# A minibinder for L(+)-tartrate dehydratase subunit beta

The target is L(+)-tartrate dehydratase subunit beta from Escherichia coli.

Target sequence: MKKILTTPIKAEDLQDIRVGDVIYLTGTLVTCRDVCHRRLIELKRPIPYDLNGKAIFHAGPIVRKNGDKWEMVSVGPTTSMRMESFEREFIEQTGVKLVVGKGGMGPLTEEGCQKFKALHVIFPAGCAVLAATQVEEIEEVHWTELGMPESLWVCRVKEFGPLIVSIDTHGNNLIAENKKLFAERRDPIVEEICEHVHYIK

Starting binder sequence: SRYQRTTRGAIKQVAQDAKQDMDYYGDDGAEEAAELAIENAFELKMLMKQTRDRELRRIIRALERRVEGESDPRKRRLIMRRYARRLMEEVLQ

Folding the sequences together gives this model.
């Protein structure tokens, strides 16, 4: 049975989720990578969008204009660990409930997820082709002066995933503790997708 | 097609991210960079299976062999950085 989190996400929605679980997101996902984190935390520039109860994606997308709308061309994750020094404060200040990325994160993010009730989840890298198809609409863009990959792309997504829980709200950290289990959850998912995406070939 | 454009974009994104990783973890972070090189090479291998672009596939295959064949973390970092740059250049053509 597929577990779907729908924004706005509440702390109680995360209570029974544990590292190694596979979940999906419906609702609002906002791309926010290296420069977004630095702007908020180091430069004290408020994010011009309400992230409370929503999700961020450590990603630098490629988009294009199609008529009057934006089209997501590619939106694969970027390395989450580069944001480690910011993420506890980011979670606290913004109220995000889901942090989507690539690879593990460290003790500050563990503390942030436990204290402020958020998850860090990994979008398996081999699934990046599906990510763009799960974006239903790009609703807004902010901080466009940062350039396309660093701008805040506000996306509506439907069953975005698979997302492997890497840090839960109970202080557990899958990547720090059990890389074997992570690979066991990731590898079959990636192989299935590579075999069944009919437009690849 | 849309999926071929998406896959080409994903390869570009991974290459950019991999180069950024290799630059982020300087000399003191060689072990971390080497681990990320393995993960980035895995990601590129999966994307290679999803593209028809023969030159991108050739470059990614070579990267995989070079990274897997190298046990020295500092050398593995340099291999990943070099191949990430080559992939970025190839995608821009």
């Amino acid at each position: 049975m597929k577990k779907i989190l729908t924004t706005p996400i509440k702390a109680e929605d995360l209570q029974d989720i544990r590292v190694g679980d596979v979940i999906y997101l419906t609702g609002t996902l906002v791309t926010c990578r290296d420069v977004c984190h630095r702007r908020l935390i180091e430069l004290k520039r408020p994010i011009p969008y309400d992230l409370n109860g929503k999700a961020i994606f450590h990603a630098g997308p490629i988009v294009r204009k199609n008529g009057d709308k934006w089209e997501m061309v590619s939106v694969g994750p970027t390395t989450s660990m580069r944001m480690e020094s910011f993420e506890r404060e980011f979670i606290e200040q913004t109220g995000v409930k889901l942090v989507v990325g690539k690879g593990g994160m460290g003790p500050l993010t563990e503390e942030g997820c436990q204290k402020f009730k958020a998850l860090h989840v990994i979008f398996p890298a081999g699934c990046a082709v599906l990510a763009a198809t799960q974006v239903e609409e790009i609703e807004e863009v902010h901080w466009t002066e940062l350039g396309m990959p660093e701008s805040l792309w506000v996306c509506r997504v439907k069953e975005f995933g698979p997302l492997i829980v890497s840090i839960d709200t109970h202080g557990n950290n899958l990547i720090a503790e059990n890389k074997k289990l992570f690979a066991e959850r990731r590898d079959p998912i990636v192989e299935e997708i590579c075999e069944h995406v009919h437009y690849i070939k | 097609s849309r999926y071929q454009r998406t896959t080409r974009g994903a390869i570009k994104q991974v290459a950019q991210d991999a180069k950024q990783d290799m630059d982020y973890y300087g000399d003191d972070g060689a072990e971390e960079a080497a681990e990320l090189a393995i993960e980035n090479a895995f990601e590129l291998k999966m994307l290679m299976k999803q593209t028809r672009d023969r030159e991108l596939r050739r470059i990614i295959r070579a990267l995989e062999r070079r990274v897997e064949g190298e046990s020295d973390p500092r050398k593995r970092r340099l291999i990943m950085r070099r191949y990430a740059r080559r992939l970025m250049e190839e995608v821009l053509q």

All structures and binding outcomes described here are computed predictions, not laboratory measurements.

## Step 1: p.Gln4Leu and p.Gln20Asp

With p.Gln4Leu and p.Gln20Asp, both in the binder's first helix, the variant scores far below the starting design. Binder Gln20 hydrogen-bonds to target Arg33, Asp34 and Arg82 and lies against Arg82, whereas Asp20 only grazes Arg82. Binder Gln4 brushes target Tyr199 and Ile200, Leu4 finds no lasting partner, and the binder shifts on the target.

Aspartate might seem a good match for arginines, but it is shorter than glutamine and brings a negative charge toward target Asp34. That is a plausible cause, although the paired edits cannot be judged separately. The starting design remains the running best.

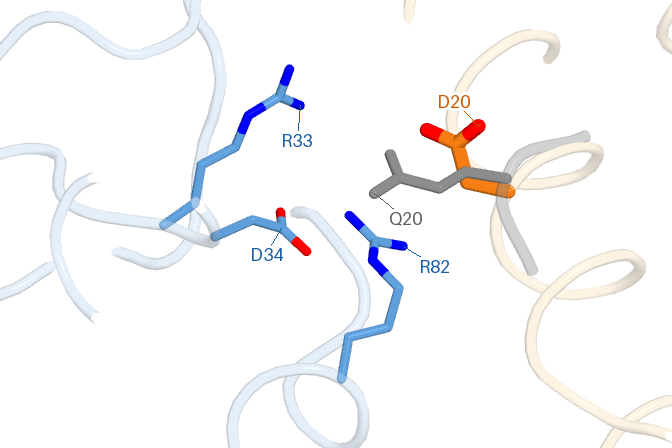
The p.Gln20Asp edit, with the old side chain in gray, the new one in orange, and target Arg33, Asp34 and Arg82 in blue. Dashes in these pictures mark polar contacts in a single prediction; the text goes by what most predictions agree on, which may be fewer bonds.

## Step 2: p.Gln13Asp

The edit p.Gln13Asp is predicted to be harmless, though it offers no gain and is not kept. From the middle of the first helix, binder Gln13 hydrogen-bonds to the target backbone at Gly60, Ser74 and Gly76 and to the Ser74 side chain, while resting against Ile62 and Ser74. Asp13 retains only the bond to the serine side chain.

Meanwhile, binder Glu43 trades its salt bridge with target Lys102 for one with Arg186 and gains hydrogen bonds to the backbone of target Ala125 and Gly126. This rearrangement may offset the loss.

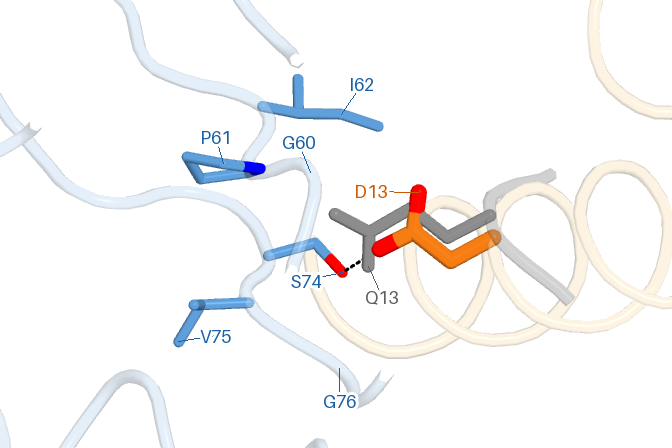
The p.Gln13Asp edit beside target Gly60, Ile62, Ser74 and Gly76.

## Step 3: p.Tyr3Leu

Computed binding goes down with p.Tyr3Leu. Near the start of the first helix, binder Tyr3 lies against target Val129, Thr133 and Tyr199, while Leu3 meets Ile200 instead. The binder moves, and the hydrogen bonds from its Thr6 to target Val73 and from its Ala10 backbone to target Ser74 disappear.

Leucine is hydrophobic, but it probably cannot cover this surface as a broad aromatic ring does. Tyr3 stays.

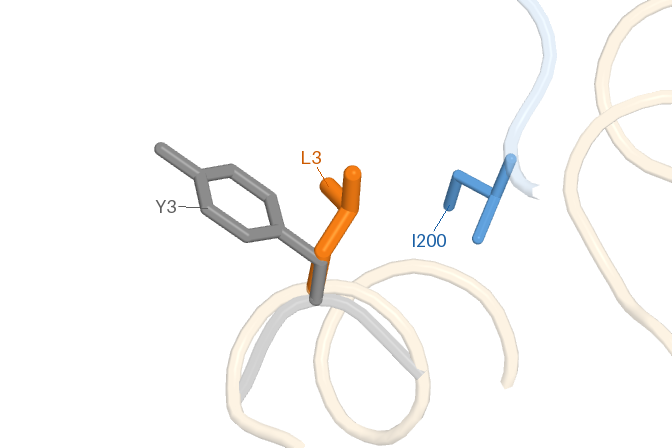
The p.Tyr3Leu edit near target Ile200, with the old binder laid onto the new pose.

## Step 4: p.Asp17Phe

Predicted affinity falls steeply with p.Asp17Phe. Binder Asp17, in the first helix, is closely matched to its surroundings: it sits against target Thr78, hydrogen-bonds to both the backbone and the side chain of Thr79, and forms salt bridges with Arg82 and Lys102. With Phe17, the binder cannot be placed reliably, so no new contacts can be assigned.

A phenyl ring offers neither the charge nor the oxygen atoms of a carboxylate, and its bulk probably fits this polar site poorly. The edit is dropped.

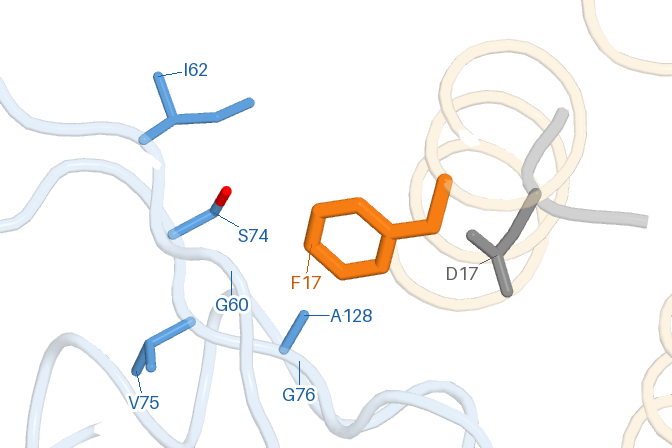
The p.Asp17Phe edit, with the old binder superposed on the new pose and target Gly60, Ile62, Ser74 and Ala128 among the residues drawn.

## Step 5: p.Gln20Ala

Trimming the side chain with p.Gln20Ala is expected to hurt. Binder Ala20 still touches target Arg82, but its methyl group cannot make the hydrogen bonds that Gln20 forms with target Arg33, Asp34 and Arg82, and the binder settles in a different position.

This edit isolates position 20 and suggests that packing alone is insufficient there. Read alongside step 1, it points to the value of a long, neutral, polar side chain. The running best keeps Gln20.

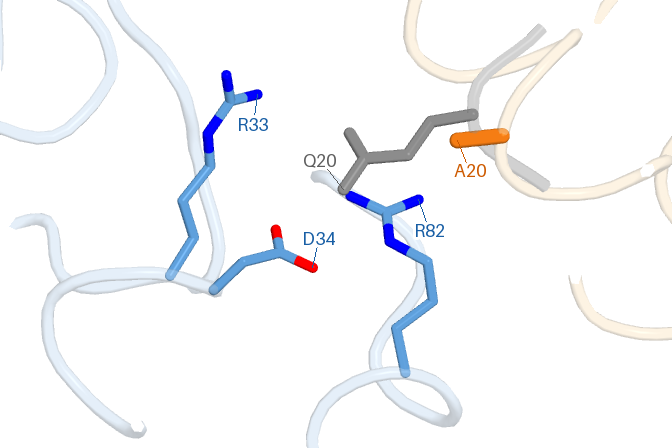
The p.Gln20Ala edit with target Arg33, Asp34 and Arg82.

## Step 6: p.Gln13His and p.Gln50Leu

Together, p.Gln13His and p.Gln50Leu are predicted to be very harmful. Both binder glutamines hydrogen-bond to the target's main chain, Gln13 at Gly60, Ser74 and Gly76, and Gln50, from the second helix, at Gly126. The variant has no trustworthy binding geometry.

Leucine's side chain cannot form hydrogen bonds, and histidine holds its polar atoms in a rigid ring that may not line up with the same partners. Either edit or both could be responsible, and neither is carried forward.

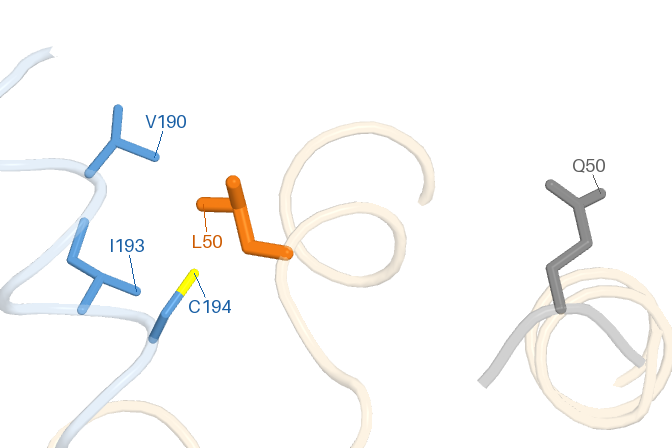
The p.Gln50Leu edit with target Val190, Ile193 and Cys194, the old binder overlaid on the new pose.

## Step 7: p.Thr6Arg

Computed binding goes up with p.Thr6Arg. In the first helix, binder Thr6 hydrogen-bonds to the backbone of target Val73 and touches Val129. Arg6 lacks that hydrogen bond in this structure but lies against both Val129 and Ala132 in a target helix.

No salt bridge appears for the arginine here, so the benefit probably comes from reach: the hydrocarbon portion of its side chain can cover nonpolar surface that threonine cannot. This variant becomes the running best.

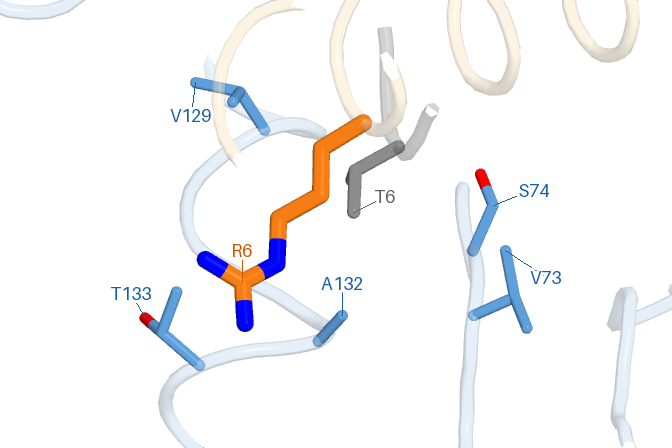
The p.Thr6Arg edit among target Val73, Ser74, Val129, Ala132 and Thr133.

## Step 8: p.Thr7Val and p.Gly9Tyr

The combination of p.Thr7Val and p.Gly9Tyr scores about level with the running best. Binder Val7, like the threonine it replaces, only skims target Val129. Further along the first helix, Gly9 hardly reaches target Ser74, whereas Tyr9 rests on the target's strand residues Ile62 and Val73.

Elsewhere, binder Gln13 loses its hydrogen bond to the backbone of target Ser74, and binder Gln20 loses its bond to target Arg82. The added packing and the lost polar contacts may cancel out. The pair is set aside.

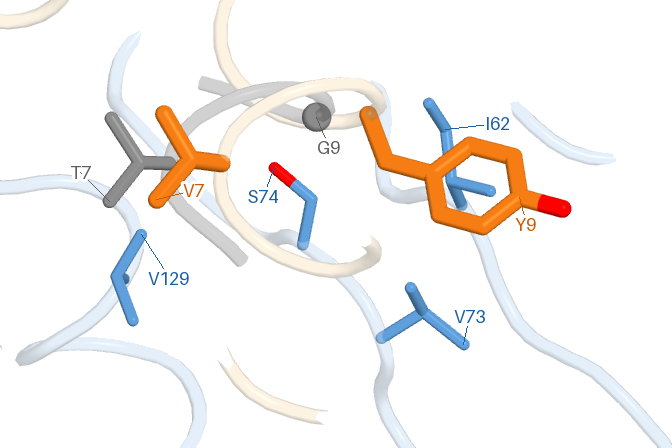
The p.Gly9Tyr and p.Thr7Val edits with target Ile62, Val73, Ser74 and Val129.

## Step 9: p.Gln13Ser

With p.Gln13Ser, predicted affinity falls. Binder Gln13 reaches the target backbone at Gly60, Ser74 and Gly76, but Ser13 makes only glancing contact with Gly60, Ile62 and Ser74. The hydrogen bond from binder Asn40 to target Lys102 is also lost.

Serine is polar but apparently too short to bridge the gap. The aspartate tolerated in step 2 is somewhat longer and still bonds to target Ser74, although that comparison involves a different parent design. Gln13 is retained.

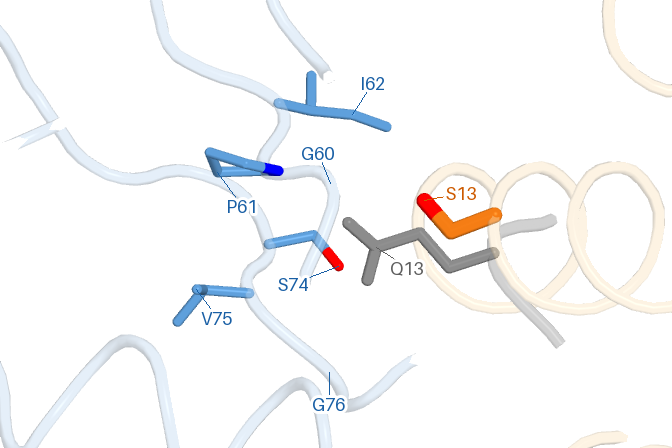
The p.Gln13Ser edit beside target Gly60 to Ile62 and Ser74 to Gly76.

## Step 10: p.Thr51Ser

The variant carrying p.Thr51Ser scores far below the running best. Binder Thr51 lies in the loop after the second helix and has no persistent contact with the target, yet with Ser51 the prediction yields no dependable arrangement of the complex.

The contacts do not explain this result. Threonine's extra methyl group might support the binder's own fold, but that is conjecture. Thr51 stays in place.

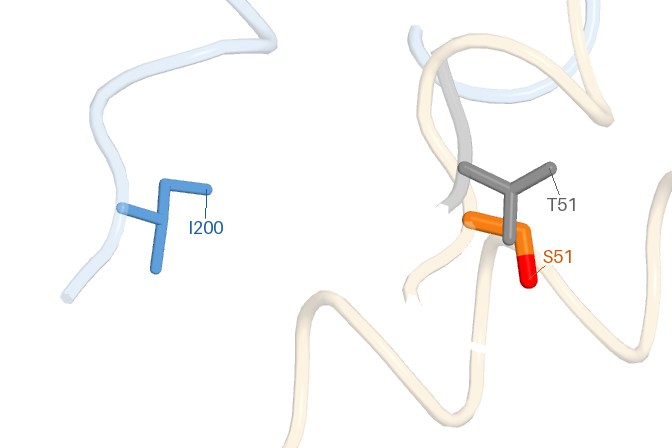
The p.Thr51Ser edit with target Ile200.

## Step 11: p.Asp21Arg

The charge reversal p.Asp21Arg is expected to hurt badly. Binder Asp21, a helical turn beyond Asp17, touches and hydrogen-bonds to target Thr79 and forms a salt bridge with target Arg82. The placement of the Arg21 variant is too uncertain for its contacts to be read.

A long, positive side chain would probably repel target Arg82 and could crowd the loop around Thr79. The running best is unchanged.

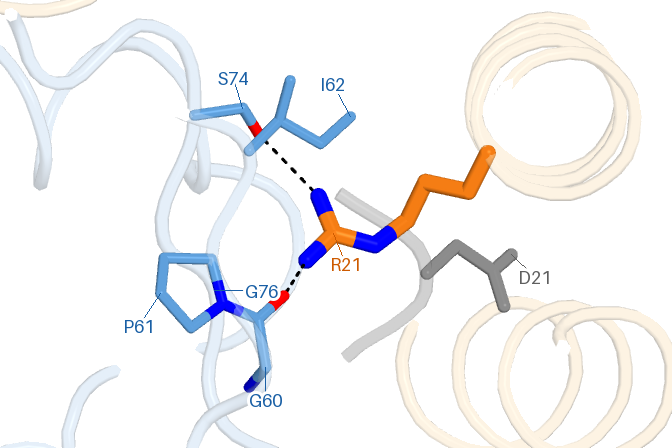
The p.Asp21Arg edit, with the old binder laid onto the new pose and target Gly60, Pro61, Ile62, Ser74 and Gly76 drawn.

## Step 12: p.Gly9Tyr and p.Lys12Tyr

Predicted affinity rises slightly when p.Gly9Tyr is paired with p.Lys12Tyr. Binder Tyr9 again covers target Ile62 and Val73, where glycine has no side chain to offer. A turn along the helix, Tyr12 only brushes target Ile62, as Lys12 does. Binder Arg5 gains a salt bridge with target Glu71, while binder Gln20 loses its hydrogen bond to target Arg82 and binder Glu39 its salt bridge with target Arg186.

Aromatic packing on the nonpolar strand surface is an attractive explanation. However, Tyr9 makes the same contacts in step 8 with no net gain, and neither tyrosine is tested alone, so neither can take the credit. Both join Arg6 in the new running best.

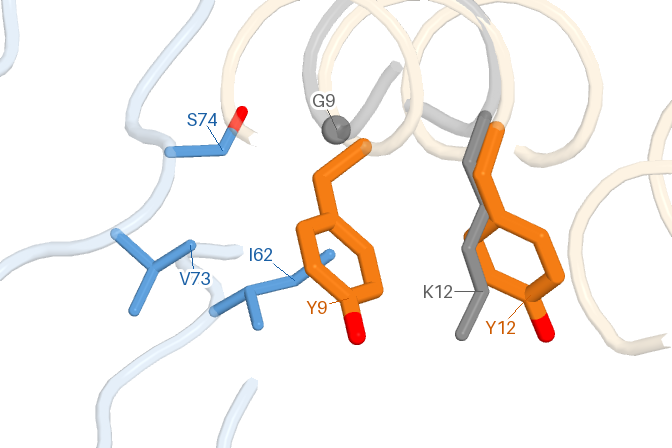
The p.Gly9Tyr and p.Lys12Tyr edits with target Ile62, Val73 and Ser74.

## Step 13: p.Thr7Tyr and p.Asp17Gln

With p.Thr7Tyr and p.Asp17Gln, computed binding goes down sharply. In the running best, binder Thr7 rests on target Val129, and binder Asp17 maintains its network with target Thr78, Thr79, Arg82 and Lys102. No reliable bound structure emerges for the variant.

Glutamine can form hydrogen bonds but not salt bridges, so a need for negative charge at position 17 would fit both this result and step 4. The bulk of Tyr7 could also be to blame. Both edits are discarded.

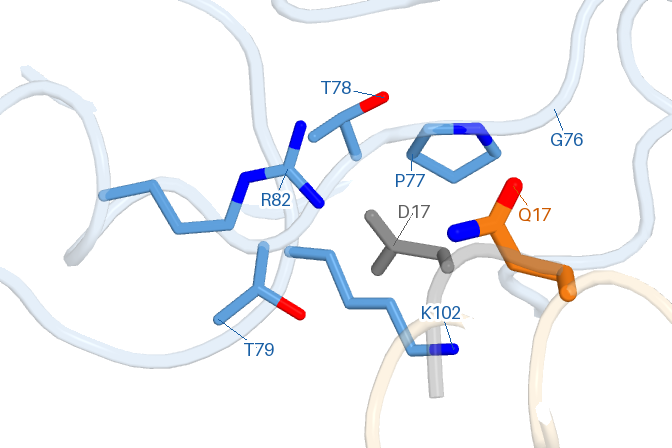
The p.Asp17Gln edit with target Gly76 to Thr79, Arg82 and Lys102.

## Step 14: p.Gln4Ala

The edit p.Gln4Ala leaves predicted affinity essentially unchanged. Neither Gln4 nor Ala4 of the binder engages the target consistently, and the contacts of neighbouring residues are reshuffled to no net effect.

This tolerance is consistent with position 20 being the main trouble in step 1, though alanine is not a direct test of leucine. The edit is not adopted.

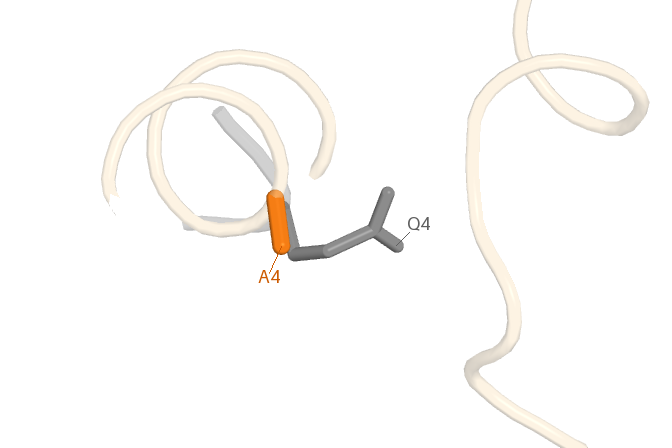
The p.Gln4Ala edit, with no target residue close enough to be drawn.

## Step 15: p.Asp21Thr

Removing a charge with p.Asp21Thr is predicted to be harmless, with no clear benefit. Binder Thr21 preserves the packing and hydrogen bonding to target Thr79, and it replaces the salt bridge to target Arg82 with a hydrogen bond.

Set against the arginine of step 11, this suggests that position 21 needs a compact hydrogen-bonding group more than it needs a negative charge. The running best keeps Asp21.

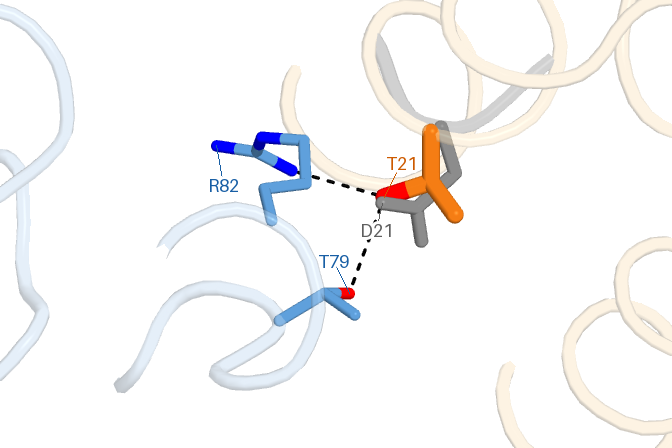
The p.Asp21Thr edit beside target Thr79 and Arg82.

## Step 16: p.Arg5Glu

The charge reversal p.Arg5Glu is predicted to be slightly helpful. Binder Arg5, early in the first helix, faces mixed charges on the target's strands: it pairs with Glu71 but sits close to the positive Arg64. Glu5 turns that like-charge encounter into a salt bridge with Arg64.

Binder Arg2 takes over as the partner of target Glu71, binder Arg6 gains packing against target Val73, and binder Glu39 recovers its salt bridge with target Arg186. Better charge matching probably accounts for the small gain, and the edit is kept.

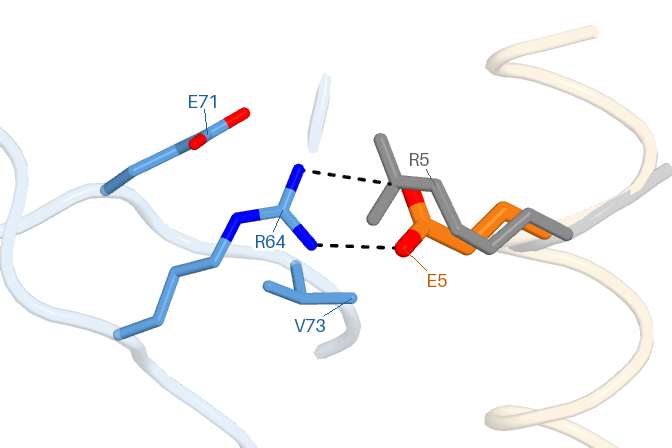
The p.Arg5Glu edit with target Arg64, Glu71 and Val73.

## The resulting design

The best design overall is that of step 16, which carries p.Arg5Glu, p.Thr6Arg, p.Gly9Tyr and p.Lys12Tyr. It scores far above the start in predicted binding, and its interface is modelled with confidence.

Final binder sequence: SRYQERTRYAIYQVAQDAKQDMDYYGDDGAEEAAELAIENAFELKMLMKQTRDRELRRIIRALERRVEGESDPRKRRLIMRRYARRLMEEVLQ

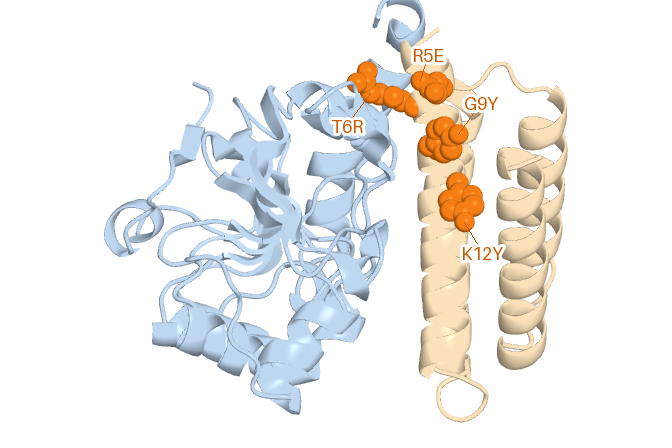
The whole final complex, with the target in pale blue, the binder in pale orange and the side chains that differ from the start as orange spheres.

## What this target wants from a binder

The predictions favor a polar core to the interface, carried by the binder's first helix. They favor aspartate at position 17, facing target Thr79, Arg82 and Lys102, and glutamine at 20, reaching target Arg33 and Arg82. Position 13 suits a side chain long enough to hydrogen-bond around target Ser74, either glutamine or aspartate, and position 21 suits a compact polar one, aspartate or threonine.

Earlier in that helix, the predictions favor broad packing and matched charges: Tyr3 and Arg6 against the surface around target Val129, and Glu5 opposite target Arg64. Binder Tyr9 covers target Ile62 and Val73, though a slight gain appears only in company with Tyr12. In the second helix, binder Glu39 and Glu43 pair with target Arg186 and Lys102, binder Met46 rests on target Val190 and Cys194, and binder Gln50 bonds to target Gly126, but none of these positions is tested alone.

The predictions argue against an aromatic ring at binder position 17, arginine at 21, very short side chains at 13 or 20, and leucine at 3. They also favor leaving Thr51 alone, even though it makes no lasting contact with the target.